Q: The target is a bacterial S1 motif domain-containing protein: MKRVEEITADIEVGKIYEGRVAKLMDFGAFVNILPGKDGLVHISQISDERVENVSDKLSEGEIVKVKVLEVDKQGRVRLSMKAANE

The starting nanobody, numbered sequentially along its chain, is: EVQLVESGGGVVQPGGSLRLSCAASGFTISDADMYWYRQAAGIERELIASILSDGDIWYVDSVKGRFTISRDNSENTMYLQMNSLRAEDTGLYYCARLDGFTSNPGNAKLYWGQGTLVTVSS

Here is the predicted structure of the unmutated complex.
Amino acid sequence: MKRVEEITADIEVGKIYEGRVAKLMDFGAFVNILPGKDGLVHISQISDERVENVSDKLSEGEIVKVKVLEVDKQGRVRLSMKAANE
Amino acid sequence: EVQLVESGGGVVQPGGSLRLSCAASGFTISDADMYWYRQAAGIERELIASILSDGDIWYVDSVKGRFTISRDNSENTMYLQMNSLRAEDTGLYYCARLDGFTSNPGNAKLYWGQGTLVTVSS
Repeated sequence: MKRVEEITADIEVGKIYEGRVAKLMDFGAFVNILPGKDGLVHISQISDERVENVSDKLSEGEIVKVKVLEVDKQGRVRLSMKAANE
Repeated sequence: EVQLVESGGGVVQPGGSLRLSCAASGFTISDADMYWYRQAAGIERELIASILSDGDIWYVDSVKGRFTISRDNSENTMYLQMNSLRAEDTGLYYCARLDGFTSNPGNAKLYWGQGTLVTVSS
């Protein structure tokens, strides 16, 4: 089976995207920002206000603004909601 | 093969200190997002601290100011220094590694150690 969705725009560090919350975890949320490209919003990056539980602030399927903080050596994308709302 | 082995748990009086270790093998700990969880009897596992591969550190409010997460890359080991321990800190402490995420977040999961028991008892 060929992966039709592999060809996507490159992720740019510092750019703000509107992404869809794909999965909630207790340490953060995975957010889809481009076809086939997910990043992690860590619980520390959801809001300037203290967030104790991710599910109190976010829901799966929700559209959120996120800023790309970095792409690490393993290709993992780190996102911030609080940096996107400055 | 990925393995995480916690150690350093024990019995301590309120106000005491313990240092937990999480020895990692099968991967480079500085390349991973690493977490500490704890579980008291009858309660779901609680995320209490994290250290991400970029060095970002987070604590839950109940331990902030008392616990310090760190890692020693030369020993491939993460630590949790626990000070000013309280009875409510009693529980089984687990380290965890976020097992990769890619284009399919449904495959993202935590890989767990076996845990080390901390008992704070007066």

A: All the structures and binding effects discussed here are computed predictions rather than measurements.

Q: The first trial is D31N, in the binder's CDR1. What happens?

A: Asp31 rests against target Gln74 and makes a backbone hydrogen bond to target Arg76. Computed binding is essentially unchanged. Asn31 keeps the backbone bond and trades the Gln74 contact for a hydrogen bond to target Lys73, so the charge seems dispensable. The starting design remains the incumbent, the best so far.

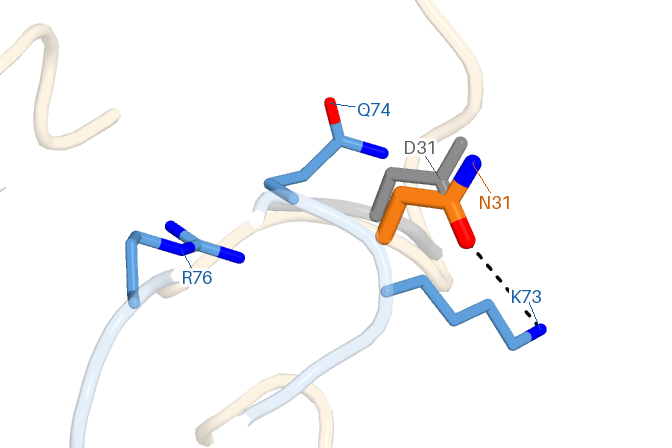
D31N beside target Lys73, Gln74 and Arg76, with the old side chain gray, the new one orange and target residues blue. Only one of the repeated predictions is pictured each time, with dashes for its possible hydrogen bonds; the description keeps to bonds found in a majority of the models.

Q: What about S103Q, in CDR3?

A: Ser103 lies against target Gly36. The edit is predicted to be harmless, though no improvement, and is not kept. Gln103 only grazes target Gly36 and Asp38, which suggests that the extra length finds little to hold.

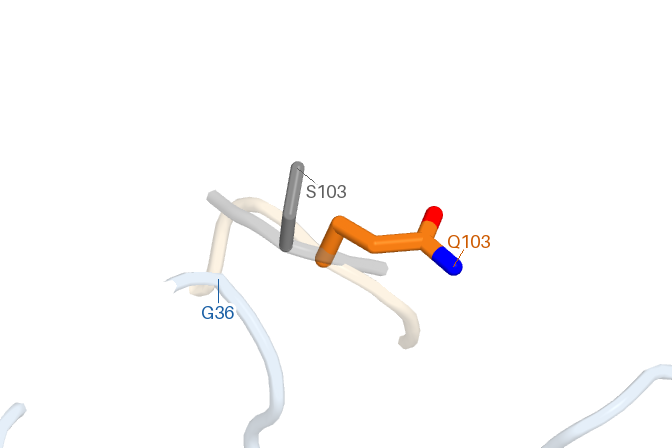
S103Q shown with target Gly36.

Q: How does D33V, in CDR1, fare?

A: Asp33 forms a salt bridge with target Arg78. The predicted loss is large. The variant cannot be placed on the target with confidence, so its contacts are unknown. A branched, nonpolar valine is probably a poor partner for a charged arginine.

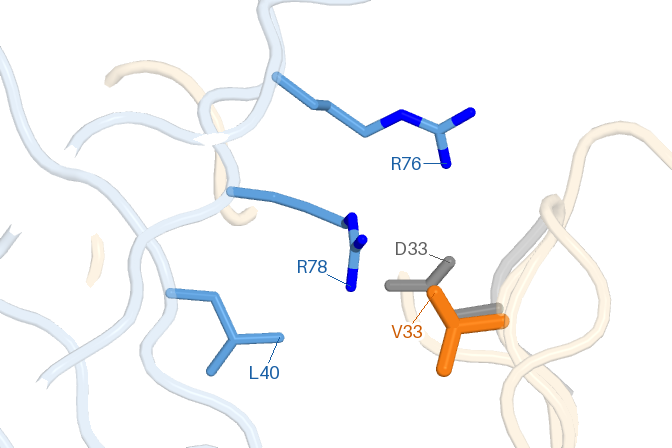
D33V shown with target Leu40, Arg76 and Arg78.

Q: And W58M, in CDR2?

A: Trp58 covers target His42, Ile43 and Ser44. Computed binding goes down. Met58 reaches His42 and Ser44 but misses Ile43, and binder Tyr59 loses its backbone hydrogen bond to target Arg50. The broad, rigid indole may both fill this patch and steady the neighboring backbone.

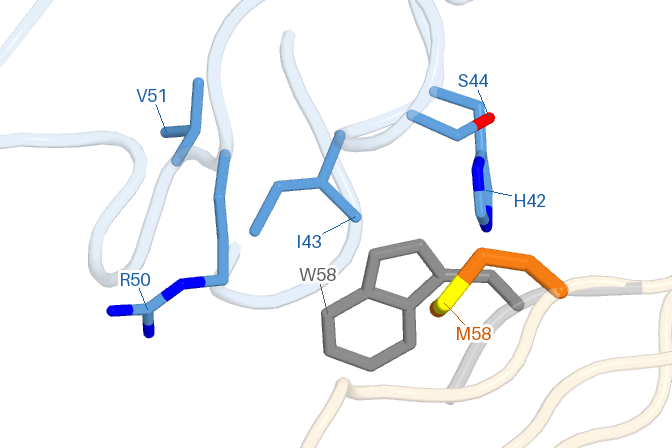
W58M among target His42, Ile43, Ser44, Arg50 and Val51.

Q: What if D33A is combined with F101S, in CDR3?

A: Asp33 pairs with target Arg78, while Phe101 sits against target Phe30, Gly39, Leu40 and Arg76. Together the edits are predicted to be harmful. Ala33 just brushes target His42, and Ser101 has no lasting contact. Target Arg78 loses its hydrogen bond to binder Ser53 but gains a salt bridge with binder Asp54, which may be why the loss is milder than with D33V. Neither edit can be blamed separately.

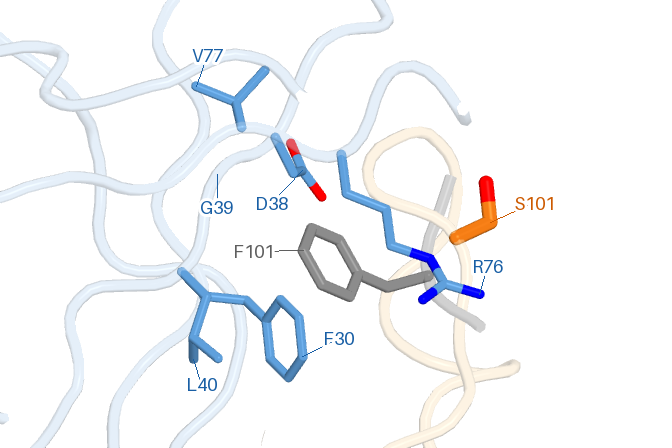
F101S shown with target Phe30, Asp38, Gly39, Leu40, Arg76 and Val77.

Q: What does F101W do on its own?

A: Phe101 again starts out against target Phe30, Gly39, Leu40 and Arg76. The result is a predicted gain, and this variant becomes the incumbent. Trp101 retains those partners and adds target Val77. Its larger ring system probably covers more of this largely nonpolar surface.

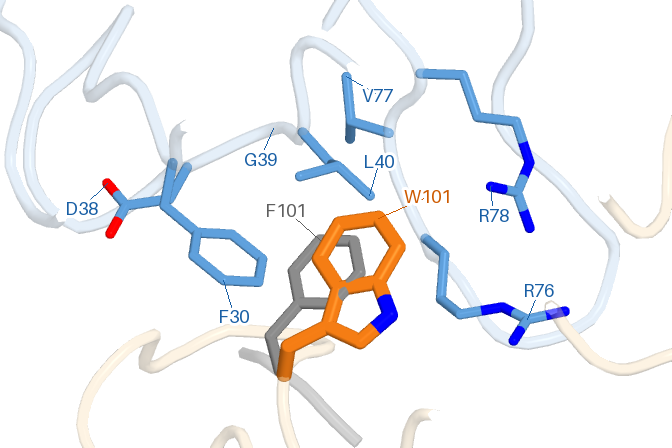
F101W among target Phe30, Asp38, Gly39, Leu40, Arg76, Val77 and Arg78.

Q: With Trp101 in place, what comes of L52S, in CDR2?

A: Leu52 leans on target His42. Computed binding goes down. Ser52 makes no stable contact, and binder Asp56 loses its hydrogen bond to target Ser44. Serine is likely too small to cover the histidine ring as leucine does.

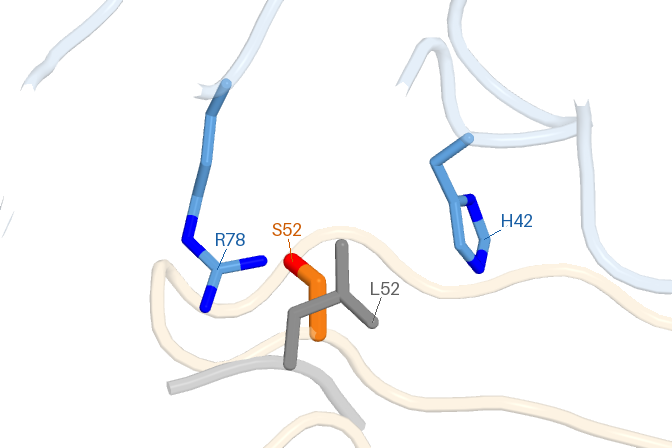
L52S beside target His42 and Arg78.

Q: How about D56E in CDR2 together with L110I in CDR3?

A: Asp56 hydrogen-bonds to target Ser44, and Leu110 touches target Phe27. The pair brings a predicted loss. Glu56 only skims target Ser44 and Gln45, while Ile110 still meets Phe27. The longer acid or the shifted branch could fit less well, but this trial cannot separate them.

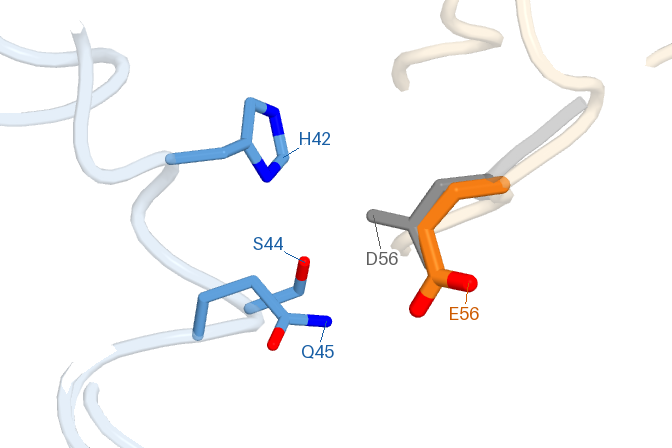
D56E shown with target His42, Ser44 and Gln45.

Q: What is the effect of L98K, in CDR3?

A: Leu98 presses against target Phe27. The edit is predicted to be very harmful. No reliable arrangement of the complex emerges, so there are no new contacts to describe. A plausible cause is the cost of burying a charge beside the aromatic ring.

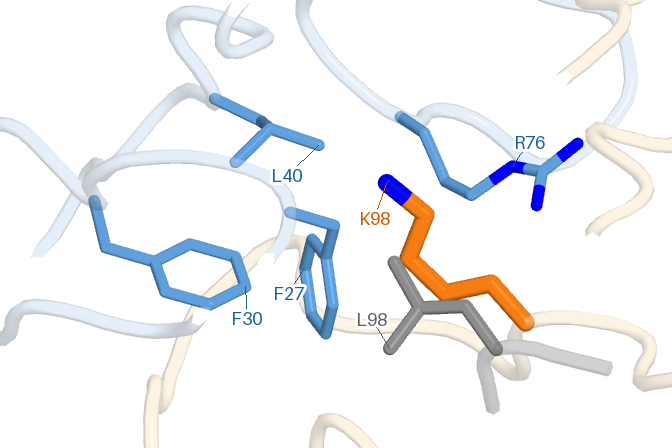
L98K shown with target Phe27, Phe30, Leu40 and Arg76.

Q: And Y59W, in CDR2?

A: Tyr59 holds target Arg50 through a backbone hydrogen bond. Computed binding stays about level, and the incumbent stands. Trp59 preserves that bond and also lies against Arg50, while binder Pro105 loses a backbone hydrogen bond to target Lys23. An interaction made through the backbone can presumably tolerate different rings.

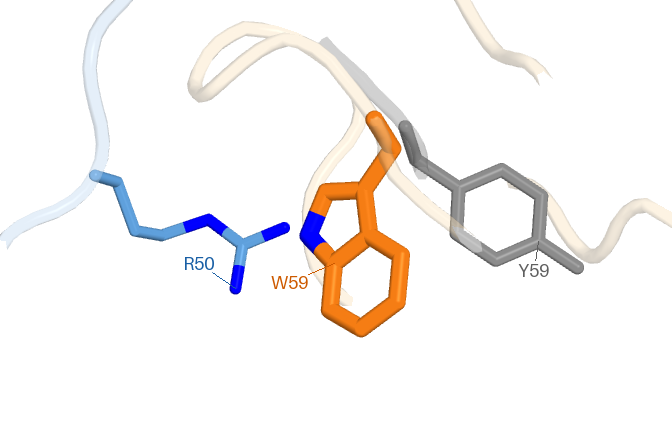
Y59W beside target Arg50.

Q: What happens with P105N, in CDR3?

A: Pro105 contacts target Lys23, Phe30 and Asp38, with a backbone hydrogen bond to Lys23. Computed binding goes up, so the incumbent now carries Asn105 as well as Trp101. Asn105 has no consistent target contact in this model, and Trp101 lets go of target Gly39, but binder Ser103 gains a backbone-to-backbone hydrogen bond with target Asp38. Removing proline's constraint may let the loop settle against that strand.

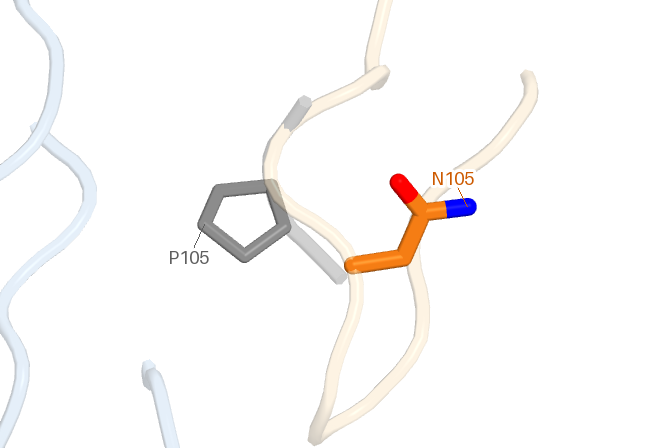
P105N, with the old binder overlaid on the new pose and no target residue near enough to draw.

Q: Back at binder position 98, what does L98S do?

A: Leu98 still rests on target Phe27. There is a large predicted loss. Ser98 hardly reaches the ring, and Trp101 regaining target Gly39 does not compensate. Taken with the lysine result, this points to a need for nonpolar bulk here.

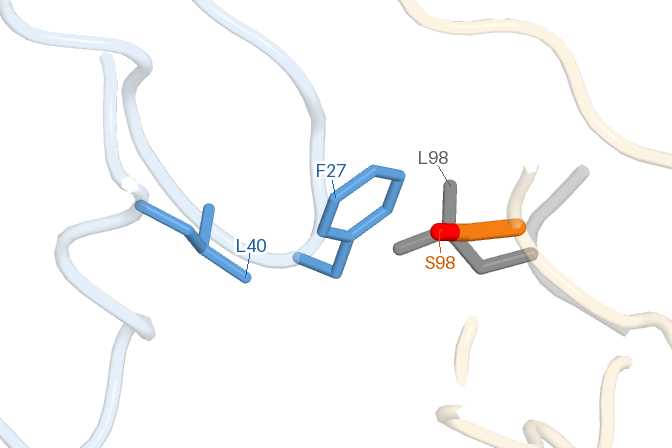
L98S beside target Phe27 and Leu40.

Q: How does D33E compare with the incumbent?

A: Asp33 supplies the salt bridge to target Arg78. The edit is predicted to be neutral and is not carried forward. Glu33 bridges to both Arg76 and Arg78 of the target, and binder Asn105 picks up target Phe30 and Asp38. Either acid appears to serve, and the added contacts bring no clear benefit.

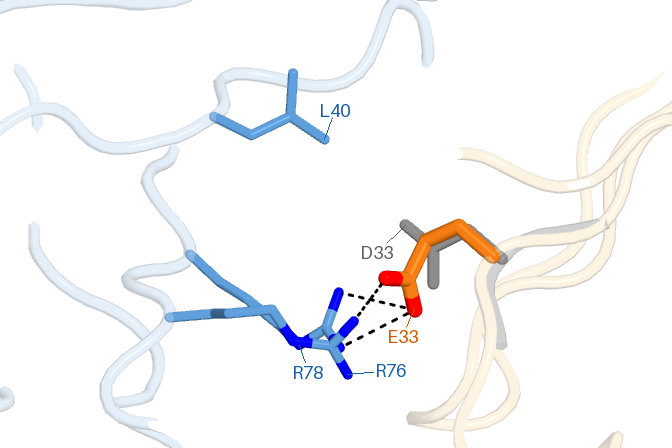
D33E shown with target Leu40, Arg76 and Arg78.

Q: What about L110Y?

A: Leu110 sits against target Phe27. Computed binding goes down sharply. Tyr110 keeps that contact and adds a hydrogen bond to target Asp26, but binder Ala108 loses its backbone bond to target Lys23. The bigger ring may displace the loop, although the contacts do not fully explain so large a loss.

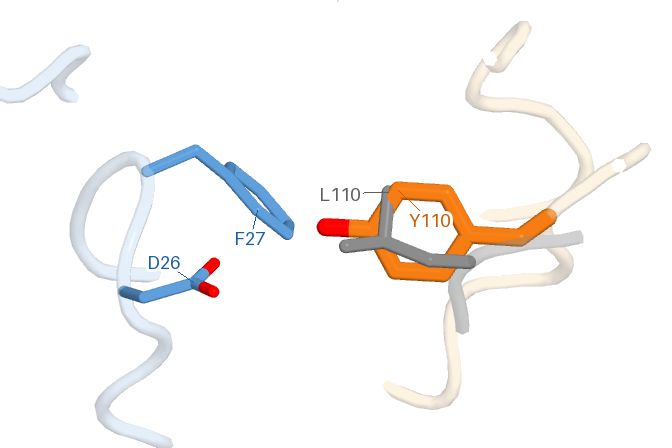
L110Y beside target Asp26 and Phe27.

Q: What follows from W101Y?

A: In the incumbent, Trp101 spans target Phe30, Leu40, Arg76, Val77 and Arg78. The edit gives a predicted loss. Tyr101 picks up target Gly39 but gives up Val77 and Arg78. Binder Ser103 also loses its backbone bond with target Asp38, though binder Asn105 gains one. A single ring seems to cover the patch less well than the indole.

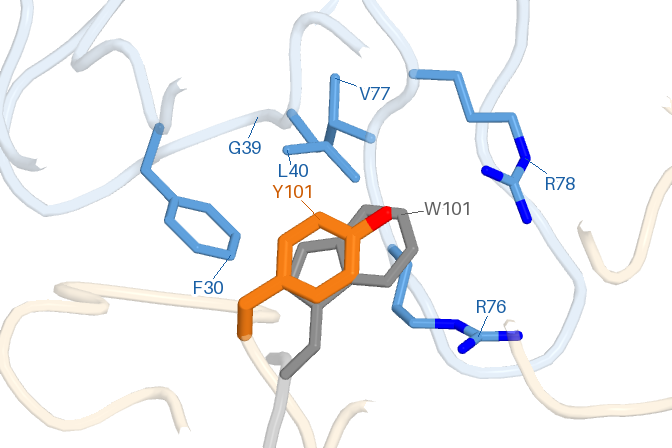
W101Y among target Phe30, Gly39, Leu40, Arg76, Val77 and Arg78.

Q: And W101E, at the same position?

A: Trp101 touches that same patch, including target Arg76 and Arg78. Glutamate is predicted to be harmful. It pairs with neither arginine and merely brushes target Gln74. Binder Thr102 comes into contact with target Phe30 and Arg76, while binder Ala108 loses its bond to target Lys23. The site apparently favors a broad ring over a complementary charge.

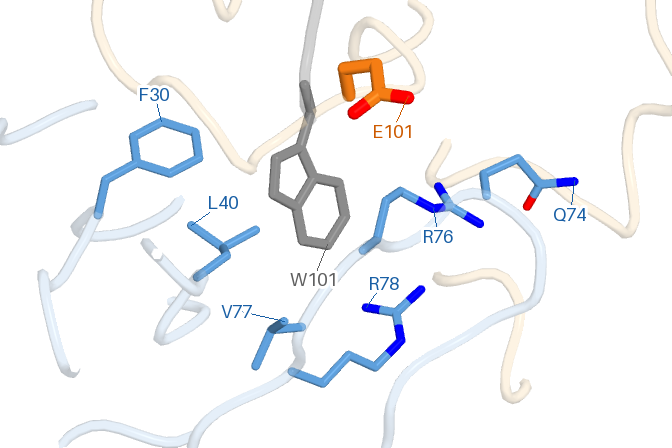
W101E shown with target Phe30, Leu40, Gln74, Arg76, Val77 and Arg78.

Q: What do D56T and Y59F do together?

A: Asp56 hydrogen-bonds to target Ser44, and the Tyr59 backbone to target Arg50. The pair is predicted to be helpful, and both edits join the incumbent. Thr56 only grazes Ser44, Phe59 keeps the backbone bond, and binder Asn105 now lies against target Phe30 and Asp38. The contacts offer no clear explanation, and neither edit can be credited alone.

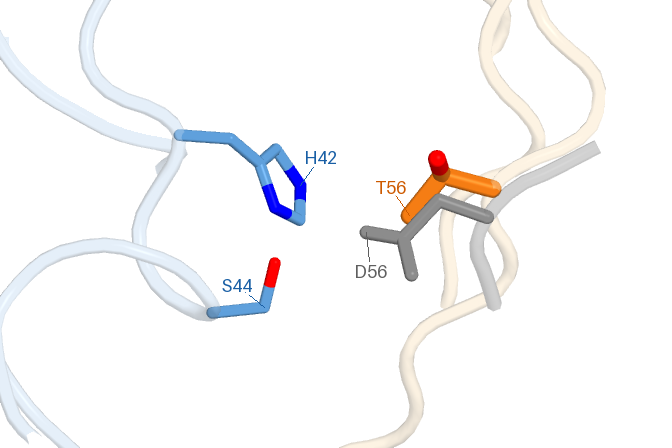
D56T beside target His42 and Ser44.

Q: How does Y35P, in CDR1, turn out?

A: Tyr35 lies against target Phe27. Computed binding goes down steeply. Pro35 keeps no regular contact, and other links break: binder Ser50 with target His42, binder Asp54 with target Arg78, and binder Leu98 with target Phe30. Proline removes both the aromatic ring and a backbone hydrogen-bond donor, so it may distort the surrounding binding face.

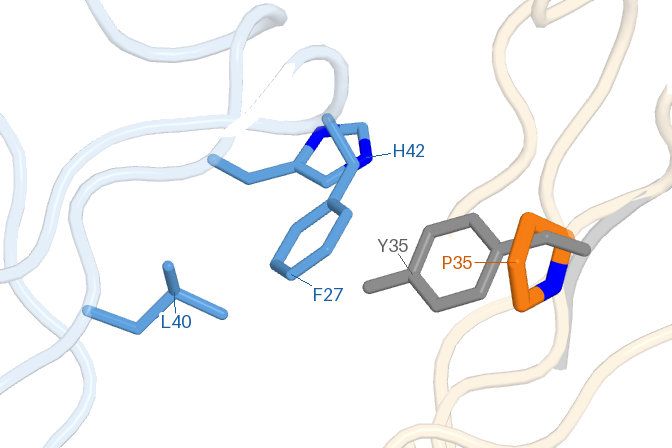
Y35P shown with target Phe27, Leu40 and His42.

Q: What about W101S?

A: Trp101 now covers target Phe30, Leu40, Arg76 and Arg78. The outcome is a predicted loss. Ser101 finds no lasting partner, and binder Asp54 loses its salt bridge to Arg78. Binder Thr102 reaches Arg76, but probably cannot replace the surface that the indole buries.

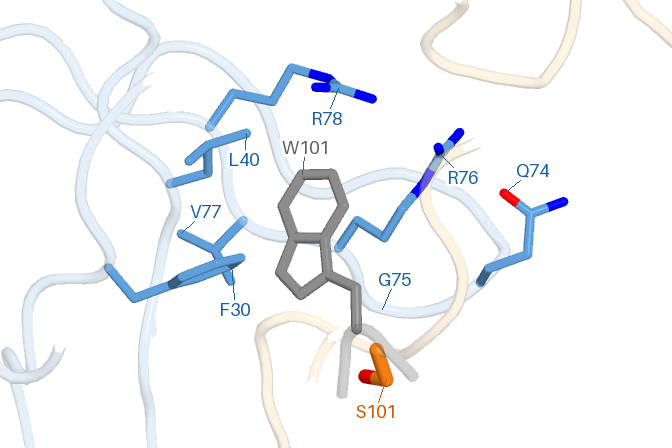
W101S shown with target Phe30, Leu40, Gln74, Gly75, Arg76, Val77 and Arg78.

Q: Which design ranks best overall?

A: The incumbent carrying D56T, Y59F, F101W and P105N, which shows a large predicted gain over the start and a confidently modelled interface. Its sequence is: EVQLVESGGGVVQPGGSLRLSCAASGFTISDADMYWYRQAAGIERELIASILSDGTIWFVDSVKGRFTISRDNSENTMYLQMNSLRAEDTGLYYCARLDGWTSNNGNAKLYWGQGTLVTVSS

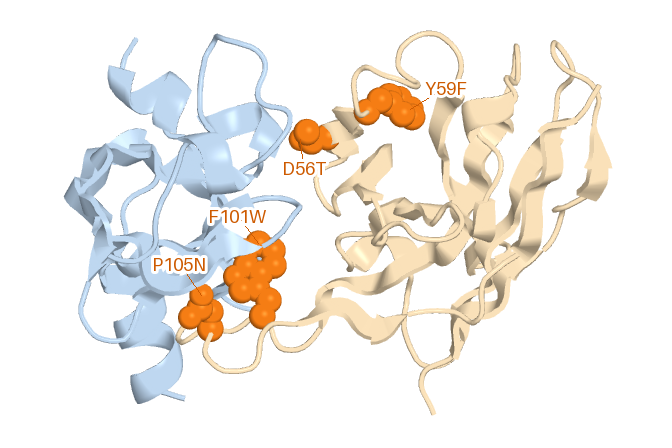
The whole final complex, with the target pale blue, the binder pale orange and the side chains that differ from the start as orange spheres.

Q: What does this target want from a binder?

A: The predictions favor nonpolar cover for target Phe27, supplied by binder Tyr35, Leu98 and Leu110, with the untested Leu47 alongside. They favor tryptophan at binder position 101, over target Phe30, Leu40, Arg76 and Arg78, where phenylalanine, tyrosine, glutamate and serine all rank lower. They also prefer the bulk of binder Leu52 and Trp58 around target His42, and an acid of either length at binder position 33 facing target Arg78.

Elsewhere on the binder, asparagine is favored over proline at 105, and Thr56 and Phe59 are favored as a pair. Positions 31, 59 and 103 tolerate the single edits tried.

The edits to avoid most are those with the largest predicted losses: valine at 33, proline at 35, lysine or serine at 98, and tyrosine at 110. All but the first alter the binder residues surrounding target Phe27.